# Substitutions in a nanobody against a Brevundimonas protein

The target was an endonuclease domain-containing protein from Brevundimonas vesicularis.

Target sequence, possibly a single domain: MSLPEVLIWQRIRGHGFRRQHALGVFILDFYRAKDRLCIEIDGQQHDLARDARRDAWLADKDVRTIRIPATAVLNDPDAVAEFILSL

Starting nanobody, numbered sequentially along the chain: QVQLVESGGGLVQAGGSLRLSCAASGLTFGIGLMGWFRQAPGKEREFVAAISRKLNPFYADSVKGRFTISRDNSKNTQYLQMNSLKPEDTAVYYCAARFGRGRNLVEGWDYWGQGTQVTVSS

Modelled complex:
């Protein structure tokens, strides 16, 4: 796991999340099964069309995806964890 | 005891803009996260935007690029600038606030406003 992912896991473990959760052909950074919430930590610019395709596939499986920039985690991991648990 | 009061809702034509405000009063010193949710008739309440005490914003994908959240810590007030409004944005908008708890995180939001109606006509 990357440093941003470690920082988030340290704060959200014990709140129903699984790390590196396999669903279909995708590996989800963090997944909460209770409400089918996927949290993705994005470290670089991404192909927006590919991300939209993945998110659409997940939405067809009733999984909602929230993407969080890795820089937001590095700047304030406590605020990101508070945000994730507010959802 | 924190009370949240929303203002700035109303009726607007598609493509128009509105600015929502939410002022927090009472024992506000512990509020870490402030945000907005919305609920359209017959739908579940959904996340719109949130902002931390350090002014880091978070947005739902459906509003990114159109909505801007901001916060004035000296007034304990947050703002939601809503541009390029669409009929799909029609909802009651709720202000919310969450205490920052550091390592003892709990789920959800601690305080909610009563809501302000936003109606976007075509």
């Amino acid at each position: 796991m990357s440093l941003p992912e470690v920082l988030i896991w340290q704060r959200i473990r014990g709140h129903g999340f699984r790390r590196q959760h396999a669903l279909g052909v995708f590996i989800l950074d963090f997944y909460r099964a209770k409400d089918r919430l996927c949290i993705e930590i994005d470290g670089q610019q991404h192909d927006l069309a590919r991300d939209a395709r993945r998110d659409a596939w997940l939405a067809d499986k009733d999984v909602r995806t929230i993407r969080i920039p890795a820089t937001a985690v590095l700047n304030d991991p406590d605020a990101v964890a508070e945000f994730i648990l507010s959802l | 005891q924190v009370q949240l009061v929303e203002s700035g809702g109303g009726l607007v034509q598609a493509g128009g803009s509105l600015r929502l405000s939410c002022a927090a009063s009472g024992l506000t010193f512990g509020i870490g996260l402030m945000g907005w949710f919305r609920q359209a008739p017959g739908k579940e309440r959904e996340f719109v935007a949130a902002i931390s005490r350090k002014l880091n914003p978070f947005y739902a994908d459906s509003v990114k690029g159109r909505f801007t959240i901001s916060r004035d810590n000296s007034k304990n007030t947050q703002y939601l600038q809503m541009n390029s409004l669409k009929p799909e944005d029609t909802a009651v908008y709720y202000c919310a606030a969450r205490f920052g708890r550091g390592r003892n995180l709990v789920e959800g939001w601690d305080y909610w406003g009563q809501g302000t109606q936003v109606t976007v006509s075509s």

All structures and binding outcomes here were estimated by computation, and none was measured.

## 1. A50S and E107M

The binder's Ala50, in CDR2, rested against target Phe83, and its Glu107, in CDR3, formed a salt bridge with target Lys34. With A50S and E107M, the mutant was predicted to bind far more loosely than the starting design. It could not be placed reliably on the target. Serine brings a hydroxyl to a nonpolar contact and methionine cannot pair with a charge, so either could have been responsible.

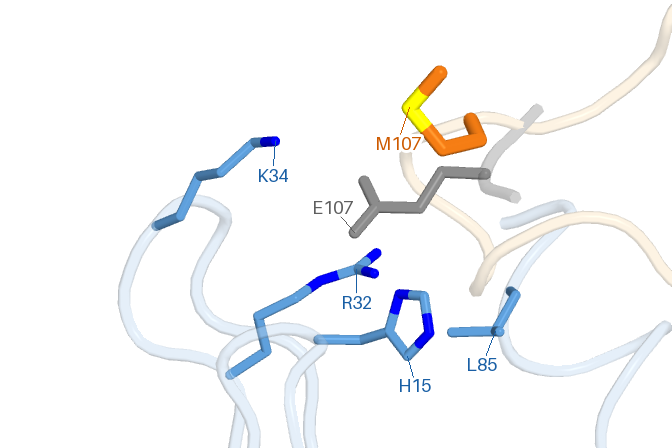
E107M near target His15, Arg32, Lys34 and Leu85, with the old side chain gray, the new one orange and target residues blue. Each close-up shows one of several predicted models, with close polar atoms joined by dashes; only those that persist from model to model count as bonds in the text.

## 2. K54H, L105Y and W109S

Lys54 in CDR2 only grazed target Asp76. In CDR3, Leu105 lay against target Arg11, Ala81, Glu82 and Leu85, while Trp109 covered target Ser86 and hydrogen-bonded to it. The predicted verdict on K54H, L105Y and W109S was much worse binding. No dependable complex emerged. Shrinking tryptophan to serine removes a broad contact surface, one plausible cause among these changes.

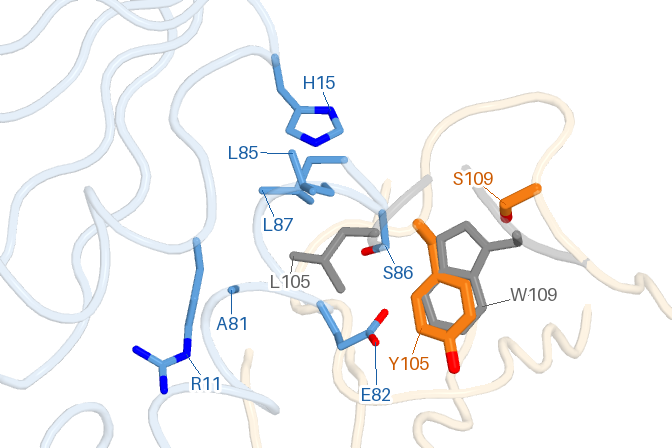
L105Y and W109S near target Arg11, Glu82, Leu85 and Ser86.

## 3. L33I and G108R

Leu33 in CDR1 touched target Phe83, and Gly108 in CDR3 made a backbone-to-backbone hydrogen bond with target Leu85. The computed effect of L33I with G108R was strongly unfavorable, and the binder's position became uncertain. Isoleucine branches closer to the backbone than leucine, and arginine needs room that glycine does not, so the trouble may have been shape.

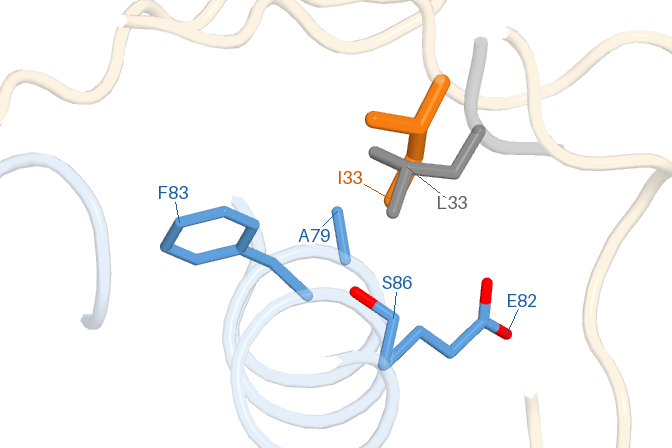
L33I near target Ala79, Glu82, Phe83 and Ser86.

## 4. A50I, R101K and G102L

Ala50 sat against target Phe83. In CDR3, Arg101 hydrogen-bonded through its backbone to target Glu82, which Gly102 just brushed. What A50I, R101K and G102L did was sharply reduce predicted binding, leaving no trustworthy pose. Lysine preserves the charge and backbone of arginine, so the added bulk at 50 or 102 seemed the likelier cause.

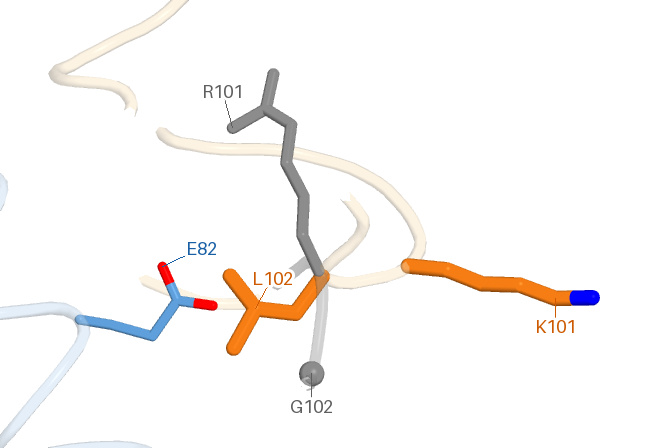
R101K and G102L beside target Glu82.

## 5. L33K, N56Q and L105F

Leu33 met target Phe83, Asn56 in CDR2 skimmed target Asp76, and Leu105 lay against target Leu85 and its neighbors. With L33K, N56Q and L105F, the binder was expected to hold the target far more loosely. The model settled on no clear arrangement. Burying a charged lysine against an aromatic ring could be costly, although the other substitutions may have contributed.

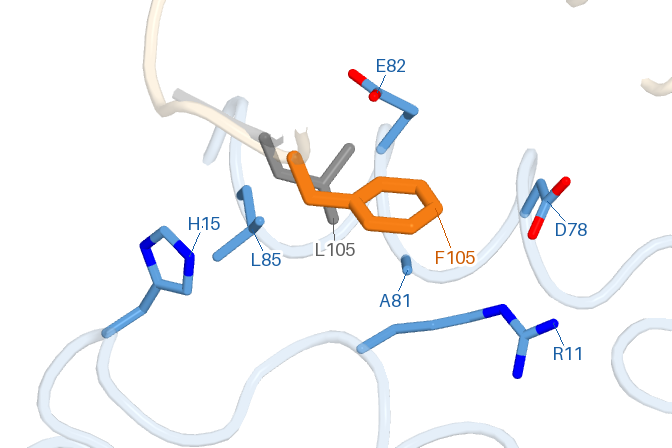
L105F near target Arg11, Ala81, Glu82 and Leu85.

## 6. I31F, S52T and N56W

Ile31 in CDR1 had no consistent target contact. In CDR2, Ser52 lightly touched target Asp76 and Ala79, and Asn56 lightly touched Asp76. Predicted binding improved with I31F, S52T and N56W, and this mutant became the running best.

Trp56 spread across target Thr71, Ala72 and Asn75, and Thr52 settled against target Ala79, while Phe31 still had no regular partner. A broad ring and an extra methyl group can cover small helical residues, which probably explained the gain, though no substitution was tested alone. The gain came despite Phe58 losing touch with target Val80, and Arg98 and Trp109 giving up some hydrogen bonding.

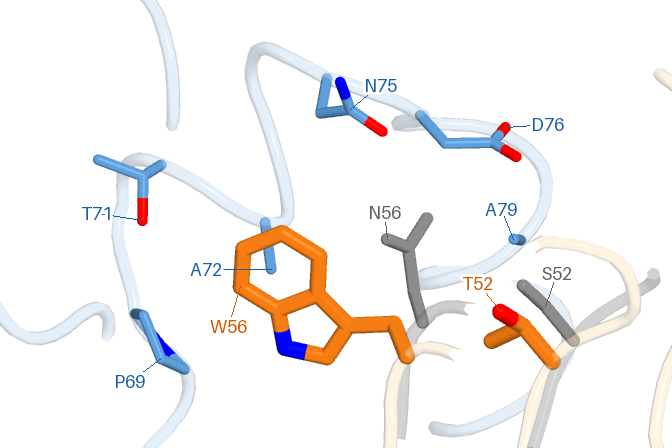
N56W and S52T near target Thr71, Ala72, Asn75 and Ala79.

## 7. F58L and G102P

Phe58 in CDR2 leaned on target Phe83, and Gly102 was at the edge of target Glu82. F58L with G102P had a strongly unfavorable effect on predicted binding, and no convincing complex was found. Leucine gives up contact between aromatic rings, and proline restricts the backbone, so either could have disturbed the fit.

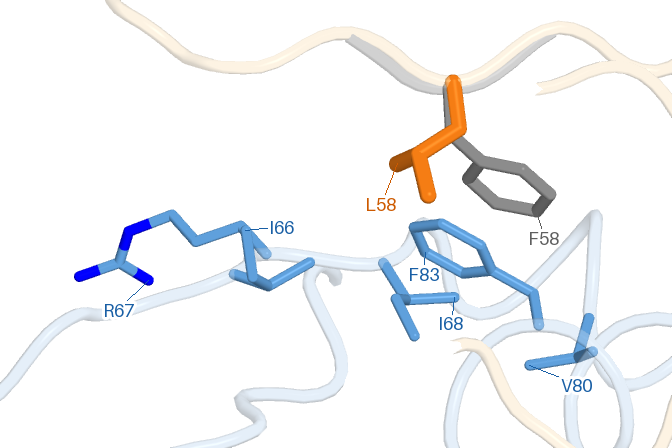
F58L near target Ile66, Ile68, Val80 and Phe83.

## 8. G100S and G102R

Gly100 and Gly102, both in CDR3, made only glancing contact with target Glu82. Together, G100S and G102R boosted predicted binding, and the mutant became the running best, keeping the substitutions from mutant 6.

Arg102 formed a salt bridge with target Asp78, while Ser100 remained marginal to Glu82. Leu105 lost contact with target Ala81 and Glu82. A long, positive side chain suits this acidic stretch of helix, making the new bridge the likeliest explanation, though serine may also have steadied the loop.

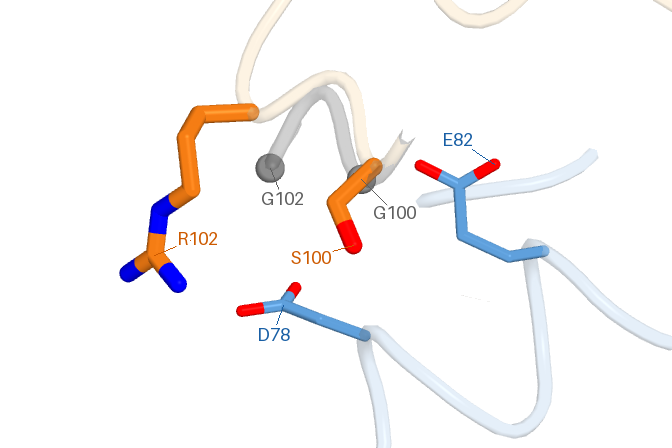
G102R and G100S near target Asp78 and Glu82.

## 9. L33Y, W56D and W109Y

Leu33 touched target Phe83, Trp56 covered target Thr71, Ala72 and Asn75, and Trp109 lay on target Ser86 and hydrogen-bonded to its backbone. With L33Y, W56D and W109Y, modelled binding was far looser than in the running best.

Tyr33 reached target Glu82, Phe83 and Ser86, hydrogen-bonding to the last. Asp56 kept touching Ala72 and hydrogen-bonded to Asn75, but Tyr109 fell away from the target. The salt bridges from Arg98 to target Glu82 and from Lys54 to target Asp76 disappeared, as did Arg101's backbone bond. The new hydrogen bonds apparently could not repay these losses and the removal of both tryptophans.

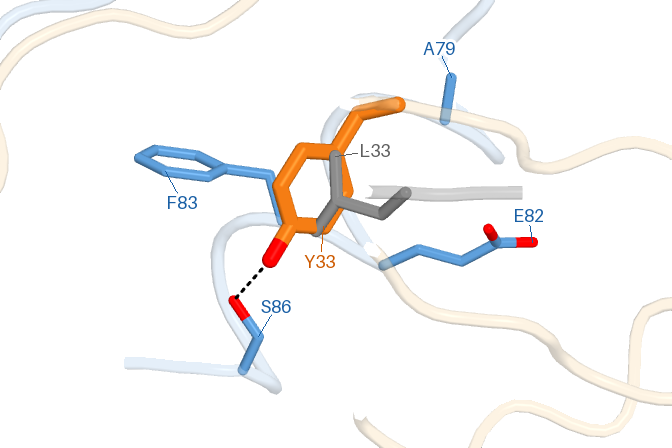
L33Y near target Glu82, Phe83 and Ser86.

## 10. L33M, R101Y and V106F

Leu33 rested on target Phe83, Arg101's backbone bonded to target Glu82, and Val106 in CDR3 grazed target Leu85. The computed verdict on L33M, R101Y and V106F was a steep decline in binding. The pose was too uncertain to interpret, so contacts offered no explanation. Lost positive charge near an acidic helix and added aromatic bulk were both possibilities.

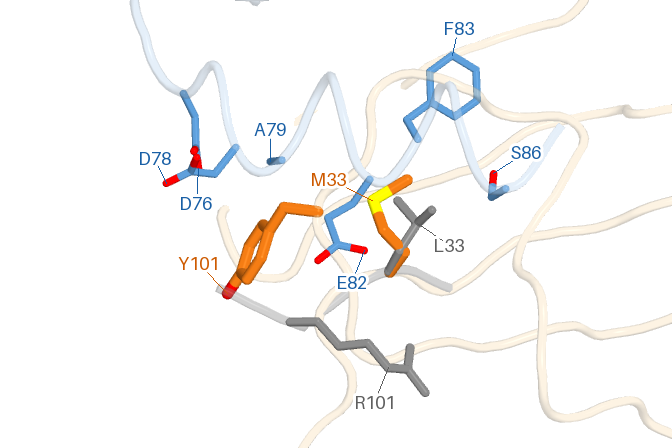
R101Y and L33M near target Asp78, Glu82 and Phe83.

## 11. F58Q, R98T and W109Q

Phe58 contacted target Phe83, Arg98 in CDR3 formed a salt bridge with target Glu82, and Trp109 lay over target Ser86. F58Q, R98T and W109Q were predicted to be highly unfavorable, and the binder found no reliable placement. Neutral polar side chains had replaced two aromatics and a charge, probably weakening several anchors at once.

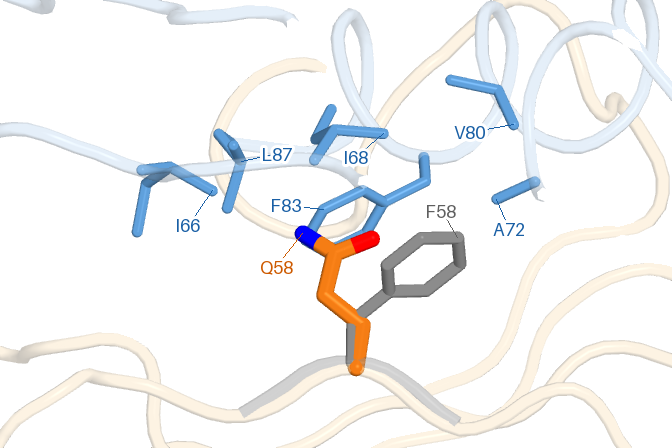
F58Q near target Ile66, Ile68, Val80 and Phe83.

## 12. R101G and E107G

Arg101 bonded through its backbone to target Glu82. In the running best, Glu107 touched and hydrogen-bonded to target His15 as well as pairing with target Lys34. R101G and E107G reduced predicted binding, plainly but not drastically.

Gly101 kept the backbone bond, which needs no side chain. Gly107 lost the His15 and Lys34 contacts and took over the backbone bond to target Leu85 from Gly108, while Leu105 slipped off Leu85. Losing the glutamate's partners and making the loop more flexible probably both mattered.

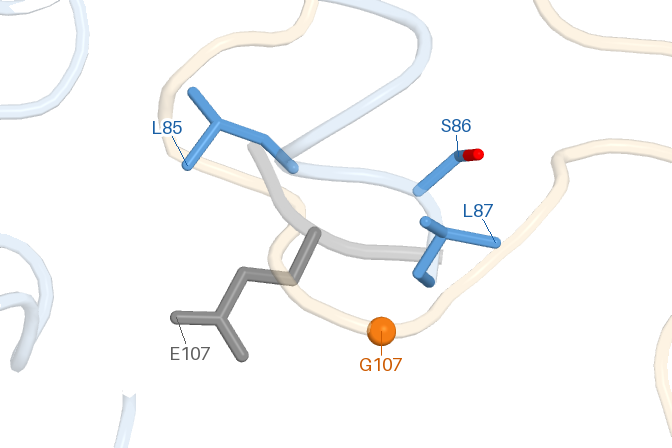
E107G near target Leu85, Ser86 and Leu87.

## 13. R98Q, R102A and L105Q

Arg98 and Arg102 formed salt bridges with target Glu82 and Asp78, respectively. Leu105 touched target Leu85 and hydrogen-bonded through its backbone to target His15. With R98Q, R102A and L105Q, the binder was expected to bind much more loosely, and its pose was unresolved. Neither glutamine nor alanine can make a salt bridge, so the acidic helix had presumably lost its charge partners, and Leu85 its nonpolar one.

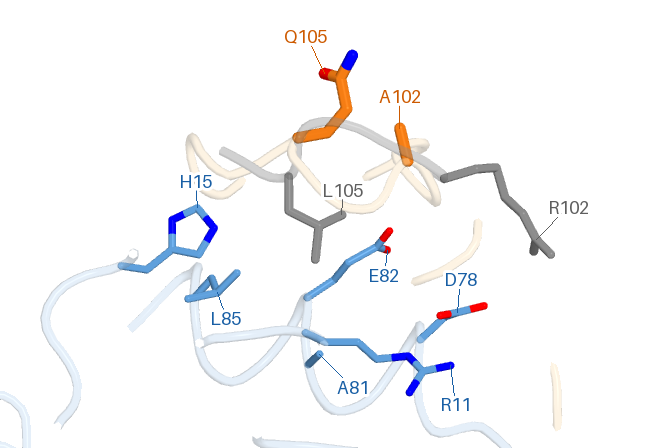
L105Q and R102A near target Asp78, Glu82 and Leu85.

## 14. L105Y and G108L

Leu105 contacted target His15 and Leu85, and Gly108 bonded to the Leu85 backbone. Predicted binding worsened greatly with L105Y and G108L.

Tyr105 lay against target Arg11, Ala81, Glu82 and Leu85 and hydrogen-bonded to Asp78, but Leu108 lost hold of the target. The salt bridges of Lys54 and Arg98 also broke. The larger side chains seemed to have shifted the loop, buying local contacts at the expense of established ones.

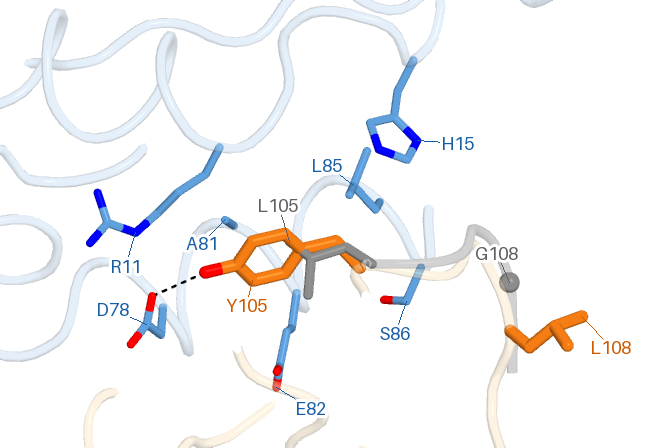
L105Y and G108L near target Arg11, Asp78, Glu82 and Leu85.

## 15. R98W and F99L

Arg98 paired with target Glu82, which the neighboring Phe99 scarcely touched. What R98W and F99L did was cut predicted binding severely, with no credible pose remaining. Tryptophan offers bulk but no charge. As with threonine and glutamine at 98, the missing salt bridge was a plausible cause, though never an isolated one.

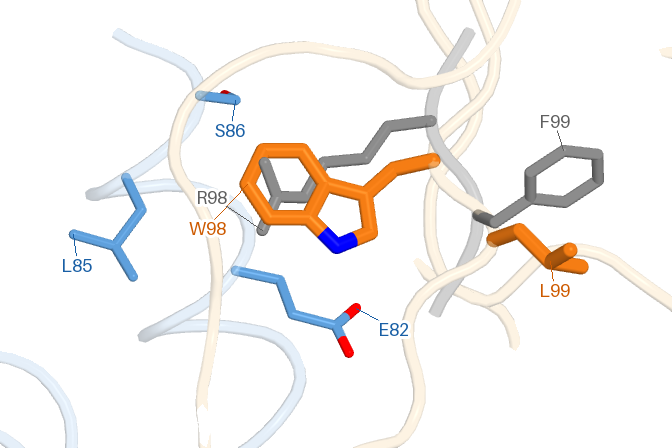
R98W and F99L near target Glu82, Leu85 and Ser86.

## 16. L105F and G108A

Leu105 and Gly108 both met target Leu85, by side chain and backbone respectively, and Leu105's backbone bonded to target His15. With L105F and G108A, the mutant was modelled as a far looser binder.

Phe105 reached target Arg11, Asp78, Glu82 and Leu85 but lacked the His15 bond. Ala108 only skimmed Leu85, and Glu107 lost its bridge to target Lys34. Even a methyl group at 108 may have obstructed the close backbone approach, although the ring at 105 could also have moved the loop.

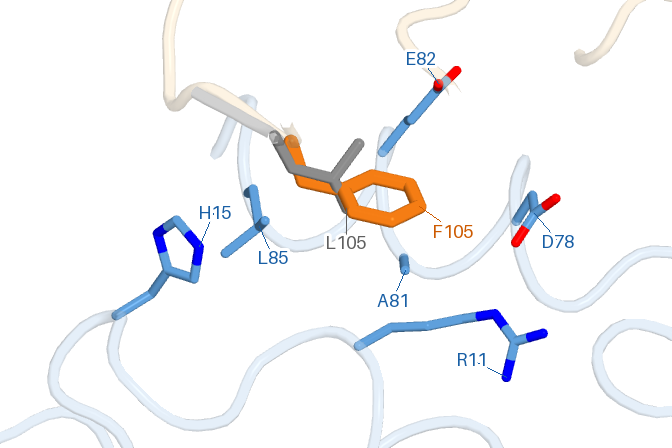
L105F near target Arg11, Asp78, Glu82 and Leu85.

## 17. L33F, R101G and E107G

Leu33 touched target Phe83, Arg101 bonded to target Glu82, and Glu107 engaged target His15 and Lys34. The predicted effect of L33F, R101G and E107G was strongly unfavorable.

Phe33 contacted target Ala79, Glu82 and Phe83, and Gly101 kept its backbone bond, but Gly107 merely brushed target Leu85 and Ser86. Thr52 left Ala79, and Gly108 and Trp109 lost their hydrogen bonds to the target backbone. Mutant 12 carried the same glycines and suffered less, which pointed to an added cost from L33F. Its ring may have wedged neighboring contacts apart.

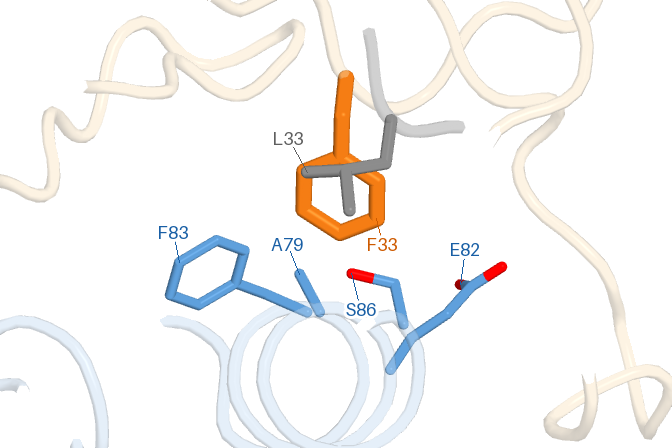
L33F near target Ala79, Glu82 and Phe83.

## 18. F99P and G108K

Phe99 was marginal to target Glu82, and Gly108 bonded to the backbone of target Leu85. F99P and G108K greatly reduced predicted binding.

Neither new residue kept a consistent target contact. Arg101's bond to Glu82 and Glu107's bridge to target Lys34 vanished, although Trp109 regained a hydrogen bond to target Ser86. A rigid proline and a side chain at 108 probably reshaped CDR3.

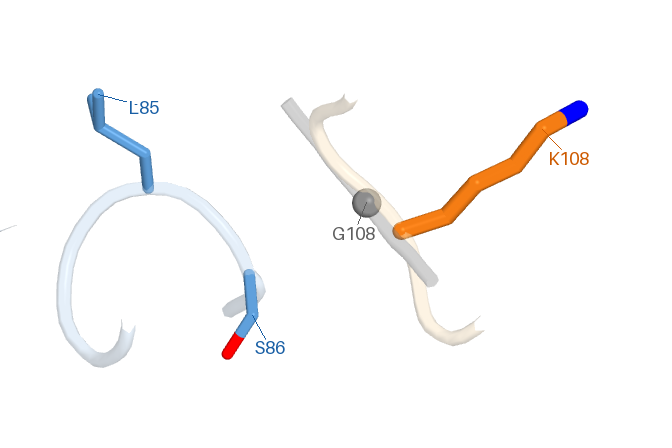
G108K near target Leu85 and Ser86.

## What the predictions favor against this target

The overall best was mutant 8, carrying I31F, S52T, N56W, G100S and G102R. It was predicted to bind far better than the start, with moderate confidence in its interface.

Final sequence: QVQLVESGGGLVQAGGSLRLSCAASGLTFGFGLMGWFRQAPGKEREFVAAITRKLWPFYADSVKGRFTISRDNSKNTQYLQMNSLKPEDTAVYYCAARFSRRRNLVEGWDYWGQGTQVTVSS

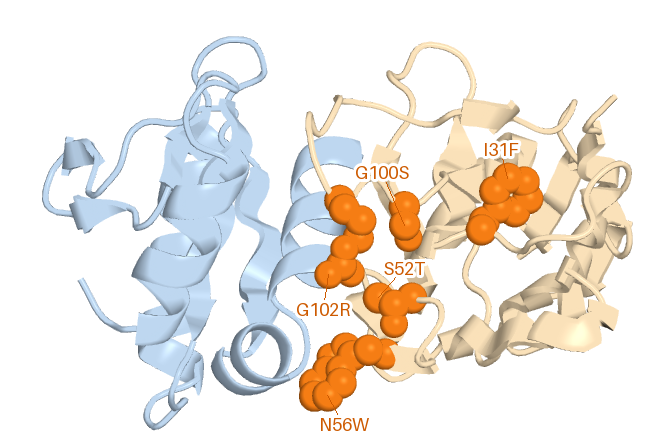
The whole final complex, with the target pale blue, the binder pale orange and side chains that differ from the start as orange spheres.

The predictions favor a nonpolar pocket around target Phe83, built from the binder's Leu33, Phe47, Ala50 and Phe58, with Phe47 also reaching target Ile66 and Leu87. Nearby, they favor a broad aromatic at binder position 56 over target Thr71, Ala72 and Asn75, and threonine at 52 against target Ala79.

The target's charges call for opposite partners: Lys54 for target Asp76, Arg102 for target Asp78, Arg98 for target Glu82, and Glu107 for target Lys34 and the nearby His15. At the end of the target's helix, the favored residues are leucine at binder position 105 and glycine at 108 against Leu85, with tryptophan at 109 over Ser86. The binder's Asp61 remained close to target Asp55, a possible repulsion that was never tested.

The predictions argue against aromatic bulk at 33 or 105, any side chain at 108, smaller residues at 58 or 109, and loss of the salt bridges. Because substitutions always came in groups, these preferences are inferences. Extra contacts at one position did not help when the surrounding hydrogen bonds and charge pairs were lost.